Researcher: How can an antibody cover exposed hydrophobic side chains while satisfying the charges and backbone groups around them? That is the problem on this bacterial anti-sigma factor antagonist.

Target sequence: MEITNDKVGSGVHLVKLSGALNARSAELAKQTFRDLASKGAKQLIVDLGGVPFIDSSGLAALVSGLKTFGGDAQNLRLAAPQSQAKLLFELTMFDRVFQIFDTVDEAKSSG

Starting Fv, numbered sequentially along each chain: VH: QVQLVQSGAEVKKPGASVKVSCKASGYTSDFYFMNWMRQAPGQGLEWMGWIFFAIGRTTYADKFQGRVTFTLDTSISTAYMELSRLRSDDTAVYYCARDYFFPDFFRYSEIWGQGTLVTVSS VL: DVVMTQSPLSLPVTLGQPASISCRSSQSLLRSYGYNALHWYLQKPGQSPQLLIYEASNRASGVPDRFSGSGSGTDFTLKISRVEAEDVGVYYCMQPVKDPPTFGQGTKLEIK

Modelled complex:
């Protein structure tokens, strides 16, 4: 799992995940979310475009991130999910928990 | 195994409020939805809403919007449903039910509380 | 709201005979990859509802194989191949995906 982040606005960070989001990578993702919050980030856009697979540990890591940012779906947005992640969100109905956008640009402009 | 234990039966007058508790016992995480349903005597089931335990996110059925509030006490793994401005047609058994979606990610209400009878009468 | 219509509402059955319950949804419950968001519950007398079938055709853990679910889209069926005394109760179909989640009216299964 490779994780990069860029500041894309005042208090707004784009976090790009690359690789499987699973039990092996979940803690790195959670720590990244916590570190950004501690450094003053107010909103994250999590780019899932590089994530071919999310398991239960991975979904829990995304929820942990949302919790870190106050539990408000506007403060942690998901963007560009691949087909496996889209199905996961549909079956679990986690589109009722997260704001999920087809593209990073849509996630940036929403709001 | 996780069990849901609800508070005891209540008798209320019209205009009052009631608060029903639903305690999860056994090993559990906060990664689940707690639904609230009710069943009037001799009637079918009616969904009232859910709360996502991890973040406290709520959704209420439109019929109950403005009268129902779901809350949590995460320190004791307990969800609460409060219904205000009670009327006689609120007489029902109220259930909490946990949605589970692992390992297959399908979401369904697997575990139900025992129910709490709330009687509203003048 | 999505209306879930069950038929029949009352189902007297002789022990050992088959039973069939219909559930119709006012909107399609079909979702990606052929999955159908339709669940069946049994409420035995004096008990909380218990899950029988999830996603139209999957038996929940511990449910006997005499119970089967079928259907797609708007039309669903629960079948019991041989009714036993412990099958008495009210059967509900339920859709969880269209807001608000809704239940059918219930089908009361009785012996005789």
């Amino acid at each position: 799992m490779e994780i990069t982040n860029d500041k894309v606005g005042s208090g707004v960070h784009l976090v790009k995940l690359s690789g499987a989001l699973n039990a092996r990578s979940a803690e790195l993702a959670k720590q990244t979310f916590r570190d950004l919050a501690s450094k003053g980030a107010k909103q994250l856009i999590v780019d899932l475009g590089g994530v071919p697979f999310i398991d239960s540990s991975g979904l829990a890591a995304l929820v942990s991130g949302l919790k870190t940012f106050g539990g408000d779906a506007q403060n942690l947005r998901l963007a560009a999910p691949q087909s496996q992640a889209k199905l996961l969100f549909e079956l679990t109905m986690f589109d009722r928990v997260f704001q999920i956008f087809d593209t990073v640009d849509e996630a940036k402009s929403s709001g | 195994q996780v069990q849901l234990v609800q508070s005891g039966a209540e008798v209320k007058k019209p205009g009052a409020s009631v608060k029903v508790s639903c305690k999860a016992s056994g090993y559990t995480s906060d990664f689940y939805f707690m639904n609230w349903m009710r069943q009037a005597p001799g009637q079918g089931l009616e969904w009232m809403g859910w709360i996502f335990f991890a973040i406290g996110r709520t959704t209420y059925a439109d019929k109950f919007q403005g009268r129902v509030t779901f809350t949590l006490d995460t320190s004791i793994s307990t969800a609460y449903m409060e219904l205000s401005r009670l009327r006689s047609d609120d007489t029902a058994v109220y259930y909490c039910a946990r949605d589970y979606f692992f390992p297959d990610f399908f979401r369904y209400s697997e575990i139900w509380g025992q129910g709490t009878l709330v009687t509203v009468s003048s | 709201d999505v209306v879930m219509t069950q038929s029949p509402l009352s189902l007297p059955v002789t022990l050992g005979q088959p039973a069939s319950i219909s559930c119709r949804s006012s909107q399609s419950l079909l979702r990606s990859y052929g999955y159908n968001a339709l669940h069946w519950y049994l409420q035995k007398p004096g008990q909380s509802p218990q899950l029988l079938i999830y996603e139209a055709s999957n038996r929940a853990s511990g449910v006997p194989d005499r119970f089967s679910g079928s259907g797609s889209g708007t039309d669903f069926t629960l079948k019991i191949s041989r009714v036993e005394a412990e099958d008495v109760g009210v059967y509900y179909c339920m859709q969880p995906v269209k807001d608000p989640p809704t239940f059918g009216q219930g089908t009361k299964l009785e012996i005789k």

Modeller: All structures and effects here are predictions, with no binding measurements behind them. Initially, heavy-chain aromatics cover a patch including target Val63, Phe94 and Val97, while light-chain CDR-L1 meets target Glu90 and Leu91. Salt bridges join heavy-chain Asp30 to target Lys67 and light-chain Asp99 to target Arg96.

Researcher: What does heavy-chain Phe52Pro+Arg107Lys with light-chain Asp99Ser do to the strength of the complex?

Modeller: It is predicted to weaken it greatly, so the starting design stays. Originally, heavy-chain Phe52 covers that patch, heavy-chain Arg107 lies against target Thr92 and Met93, and light-chain Asp99 supplies a salt bridge. The mutant cannot be placed reliably, leaving its contacts unknown.

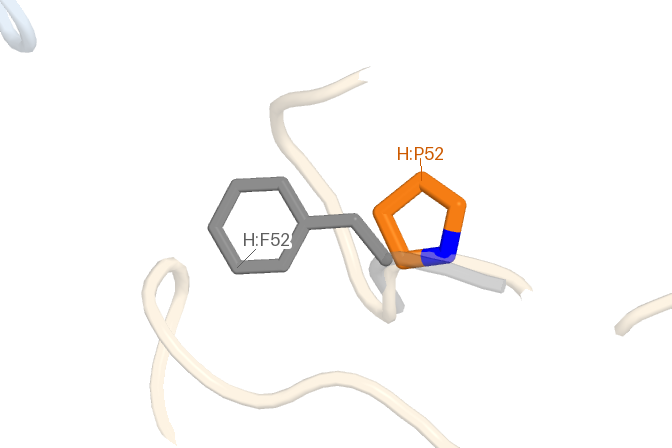
Heavy-chain Phe52Pro, old binder overlaid on the new pose, with the old side chain gray, the new orange, and no target residue near enough to appear in blue. These views use one predicted model apiece and draw its polar contacts as dashes; a bond that most other predictions lack is treated as absent in the text.

Researcher: Would switching to heavy-chain Phe31Leu with light-chain Tyr33Ser improve our hit?

Modeller: Yes, a predicted improvement, and this becomes the working design. The leucine keeps target Ala60 and Val63 but gives up Leu59 and Phe94. The serine trades packing against target Leu87 for backbone and side-chain hydrogen bonds to Glu90. These may outweigh the lost packing, though neither change is isolated.

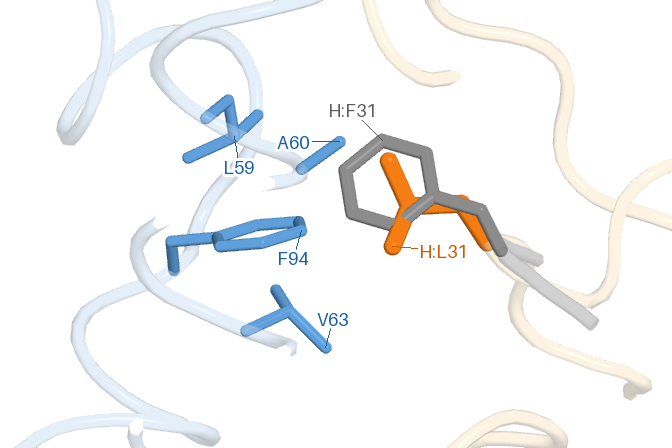
Heavy-chain Phe31Leu beside target Leu59, Ala60, Val63 and Phe94.

Researcher: Would heavy-chain Pro103Val+Phe105Leu with light-chain Pro101Phe compromise the hold?

Modeller: Unlikely; the predicted hold tightens, making this the working design. In CDR-H3, position 105 gives up target Asp55, Ser56, Leu88 and Thr92, while Val103 takes over Asp55 and Leu88. Light-chain Phe101 reaches target Met93 and Arg96. Neither proline makes steady contact, so the mutant may benefit from putting idle positions to use.

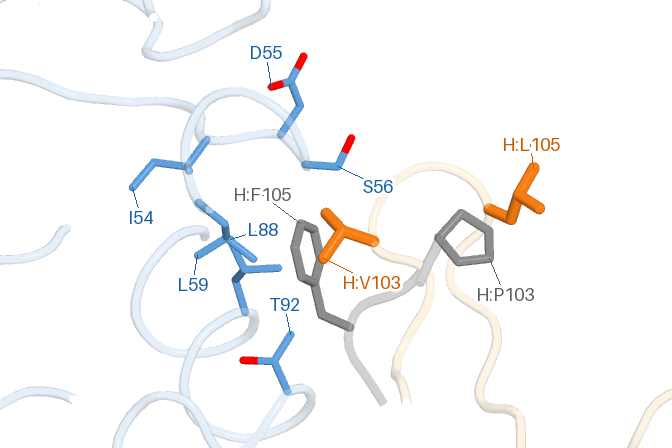
Heavy-chain Pro103Val+Phe105Leu, old binder overlaid on the new pose, near target Asp55, Ser56, Leu88 and Thr92.

Researcher: How does heavy-chain Asp30Glu+Phe101Glu+Val103Trp alter the interaction?

Modeller: The modelled interaction is greatly diminished. Glu30 preserves the salt bridge, but Glu101 loses the ring's contacts with target Leu91 and Thr92. Trp103 meets target Ser56 instead of Asp55 and Leu88. A carboxylate is costly to bury and plausibly suits the surface around target Leu91 poorly.

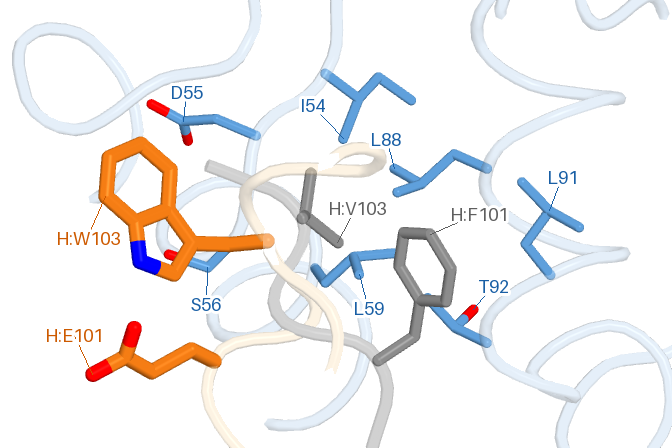
Heavy-chain Phe101Glu+Val103Trp with target Asp55, Ser56, Leu88, Leu91 and Thr92.

Researcher: What does heavy-chain Phe101Trp+Val103Ile with light-chain Tyr35Trp do to binding strength?

Modeller: Nothing notable is predicted, so the working design stays. Both tryptophans preserve their predecessors' packing, and heavy-chain Trp101 adds a hydrogen bond to the backbone of target Leu91. The isoleucine additionally reaches target Ser56 and Leu59, while heavy-chain Trp50 loses target Met93. Added contacts need not make a better design.

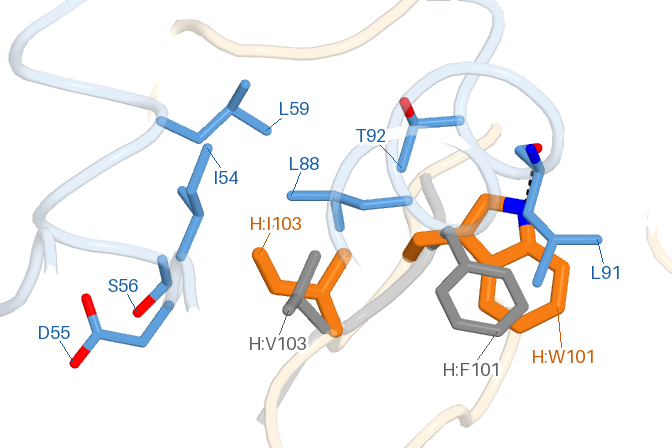
Heavy-chain Phe101Trp+Val103Ile with target Ser56, Leu59, Leu88 and Leu91.

Researcher: Would swapping to heavy-chain Ala54His+Phe106Leu with light-chain Ser32Lys be an improvement?

Modeller: No, a predicted setback. Heavy-chain position 54 only grazes the target either way, but Leu106 loses the ring's packing against target Leu87 and Leu91, perhaps through shorter reach. The lysine bonds to target Glu90 through its backbone, replacing serine's side-chain bond. Heavy-chain Asp30 also loses its salt bridge.

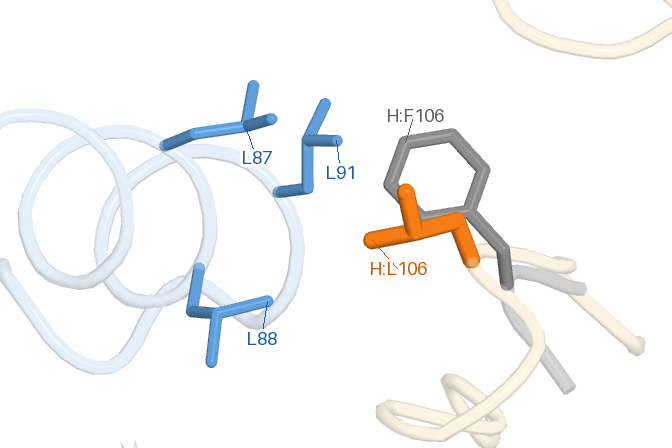
Heavy-chain Phe106Leu beside target Leu87, Leu88 and Leu91.

Researcher: Would heavy-chain Asp30Tyr+Arg57Gln with light-chain Pro96Ala loosen the hold?

Modeller: Yes, severely, according to the prediction. In the working design, the aspartate pairs with target Lys67, the arginine bonds to the backbone of target Gly71, Arg96 and Val97, and the proline brushes target Arg96. Disrupting those polar links could be responsible, but no dependable pose emerges to show it.

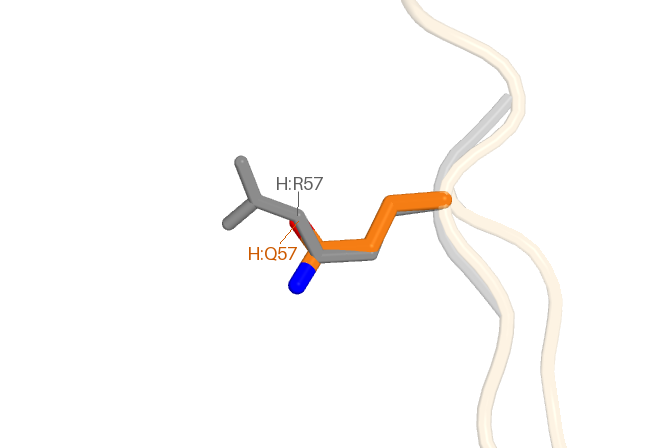
Heavy-chain Arg57Gln, old binder overlaid on the new pose, with no target residue close enough to draw.

Researcher: How does light-chain Arg31Phe+Ser32Lys affect the interaction?

Modeller: The computed interaction is sharply diminished. Light-chain Arg31 donates a hydrogen bond to the backbone of target Glu90 and rests against Leu91. Phenylalanine's ring has no such donor and merely leans on Glu90. The lysine loses serine's bond to that glutamate and finds no lasting contact.

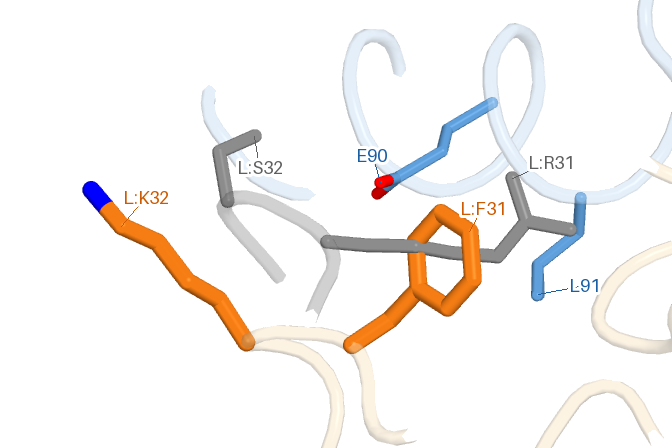
Light-chain Arg31Phe+Ser32Lys beside target Glu90 and Leu91.

Researcher: What does light-chain Arg31Phe+Tyr35Phe do to the complex?

Modeller: It is predicted to weaken it greatly. The arginine's hydrogen bond disappears again, this time with light-chain Ser32 retained. Light-chain Phe35 also loses tyrosine's packing against target Leu87 and Leu91. Since it lacks only a hydroxyl, that may reflect a shift in how the loop sits.

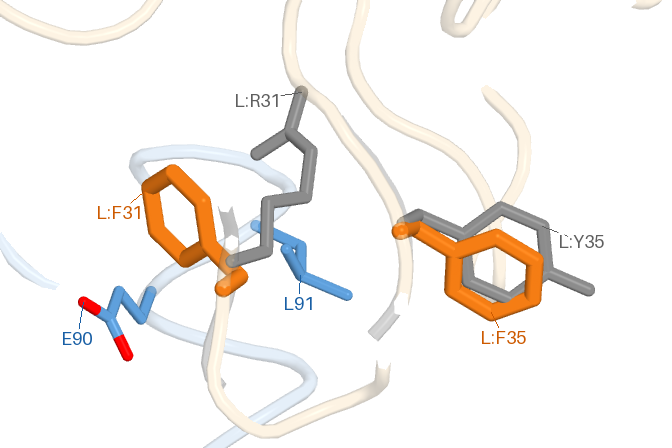
Light-chain Arg31Phe+Tyr35Phe, old binder overlaid on the new pose, near target Glu90 and Leu91.

Researcher: Would heavy-chain Arg57Lys with light-chain Arg31Phe improve on the working design?

Modeller: No, a large predicted setback. Lysine keeps the charge and the bond to the backbone of target Arg96, but loses Gly71 and Val97, probably because it lacks arginine's broad array of donors. The phenylalanine touches target Glu90 and Leu91 without hydrogen bonding.

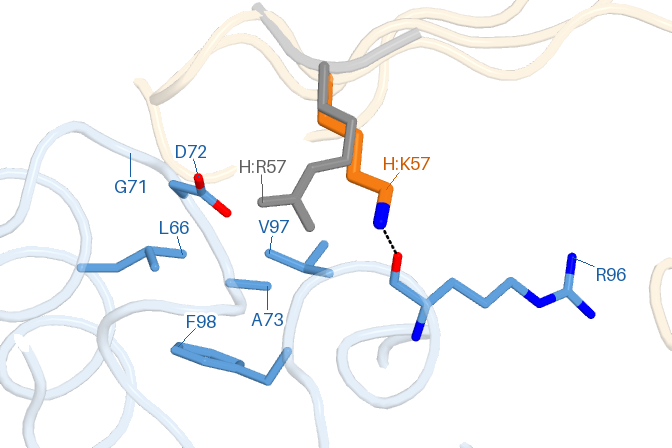
Heavy-chain Arg57Lys near target Gly71, Arg96 and Val97.

Researcher: Would heavy-chain Phe33Tyr+Arg57Lys with light-chain Ser32Asp compromise the hold?

Modeller: Yes, a looser hold is expected. The tyrosine gains hydrogen bonds to the backbone of target Thr92 and Met93 but loses Phe94. The lysine again bonds only to target Arg96. The aspartate bonds to target Glu90 through its backbone while bringing like charges together, which may add a penalty.

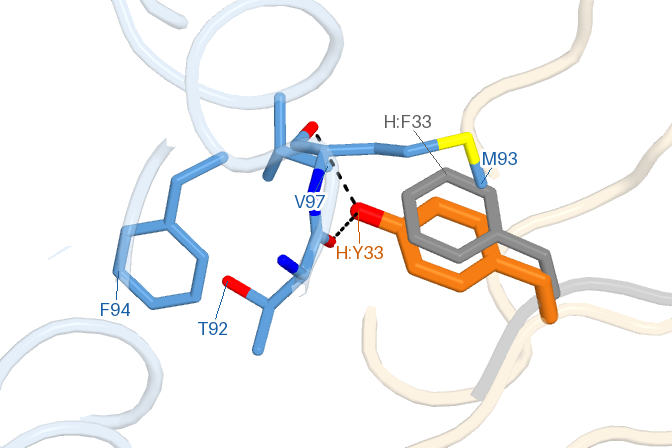
Heavy-chain Phe33Tyr with target Thr92, Met93, Phe94 and Val97.

Researcher: How does heavy-chain Asp30Glu+Leu31Phe+Phe52Met alter the interaction?

Modeller: The predicted interaction is diminished. Met52 keeps target Phe94 and Val97, the restored phenylalanine trades target Val63 for Phe94, and Glu30 loses the bridge to target Lys67. Glutamate keeps that bridge in the earlier mutant, so its length alone cannot explain the loss.

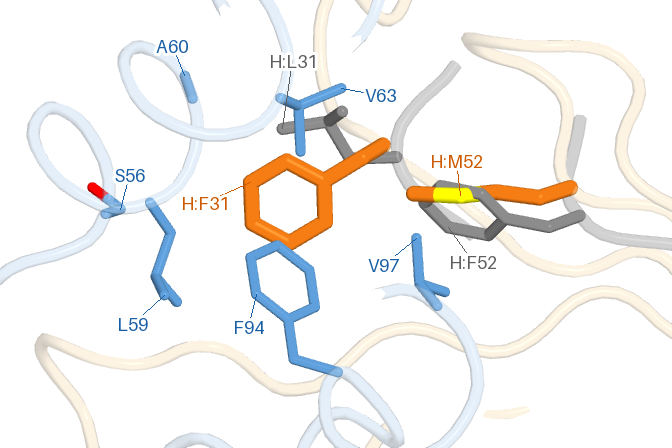
Heavy-chain Leu31Phe+Phe52Met with target Ala60, Val63, Phe94 and Val97.

Researcher: What does heavy-chain Val103Pro with light-chain Arg31Phe do to binding?

Modeller: It greatly weakens the modelled complex. Proline keeps target Leu88 and exchanges Asp55 for Ser56. The phenylalanine rests on target Glu90, lacking both arginine's hydrogen bond and its contact with target Leu91.

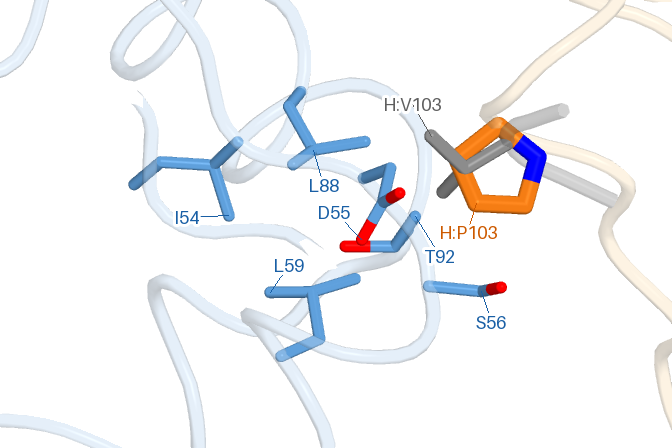
Heavy-chain Val103Pro near target Asp55, Ser56 and Leu88.

Researcher: Would adopting heavy-chain Phe101Tyr with light-chain Arg31Phe improve our hit?

Modeller: No, a large computed setback. Tyrosine preserves the packing and adds a bond to the backbone of target Leu91. The phenylalanine touches target Glu90 and Leu91, but arginine's bond is gone, as is the bond from the backbone of light-chain Ser33 to target Glu90. Every mutant carrying light-chain Arg31Phe fares far worse, which implicates that change, although it never appears alone.

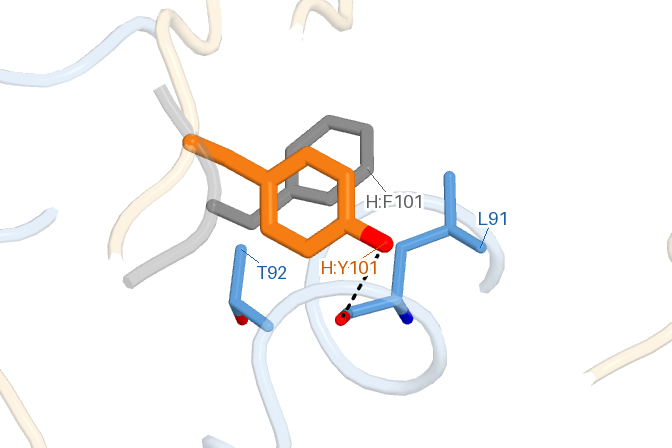
Heavy-chain Phe101Tyr beside target Leu91 and Thr92.

Researcher: Which design comes out best overall?

Modeller: The one carrying heavy-chain Phe31Leu+Pro103Val+Phe105Leu and light-chain Tyr33Ser+Pro101Phe. It is predicted to be far better than the start, with a confidently modelled interface.

Its sequence: VH: QVQLVQSGAEVKKPGASVKVSCKASGYTSDLYFMNWMRQAPGQGLEWMGWIFFAIGRTTYADKFQGRVTFTLDTSISTAYMELSRLRSDDTAVYYCARDYFFVDLFRYSEIWGQGTLVTVSS VL: DVVMTQSPLSLPVTLGQPASISCRSSQSLLRSSGYNALHWYLQKPGQSPQLLIYEASNRASGVPDRFSGSGSGTDFTLKISRVEAEDVGVYYCMQPVKDPFTFGQGTKLEIK

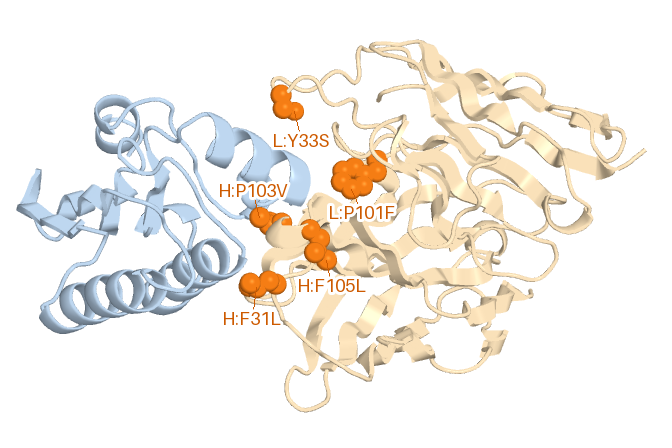
The final complex, target pale blue and binder pale orange, with side chains that differ from the start as orange spheres.

Researcher: What does this target want from a binder?

Modeller: The predictions favor hydrophobic cover bordered by hydrogen bond donors, though grouped changes make each position's role an inference. Aromatics at heavy-chain 33, 50 and 52 and light-chain 101 cover the patch around target Met93, Phe94 and Val97. Others at heavy-chain 101 and 106 and light-chain 35 surround target Leu91. Aliphatic side chains serve at heavy-chain 31 and 103.

Around them, the predictions favor arginines at light-chain 31 and heavy-chain 57 to bond with the target backbone, serines at light-chain 32 and 33 for target Glu90, and aspartates at heavy-chain 30 and light-chain 99 opposite target Lys67 and Arg96. They argue against replacing either arginine, putting charge at heavy-chain 101 or light-chain 32, and removing the rings at heavy-chain 52 or 106. Extra bulk that preserves the existing packing brings no evident predicted gain.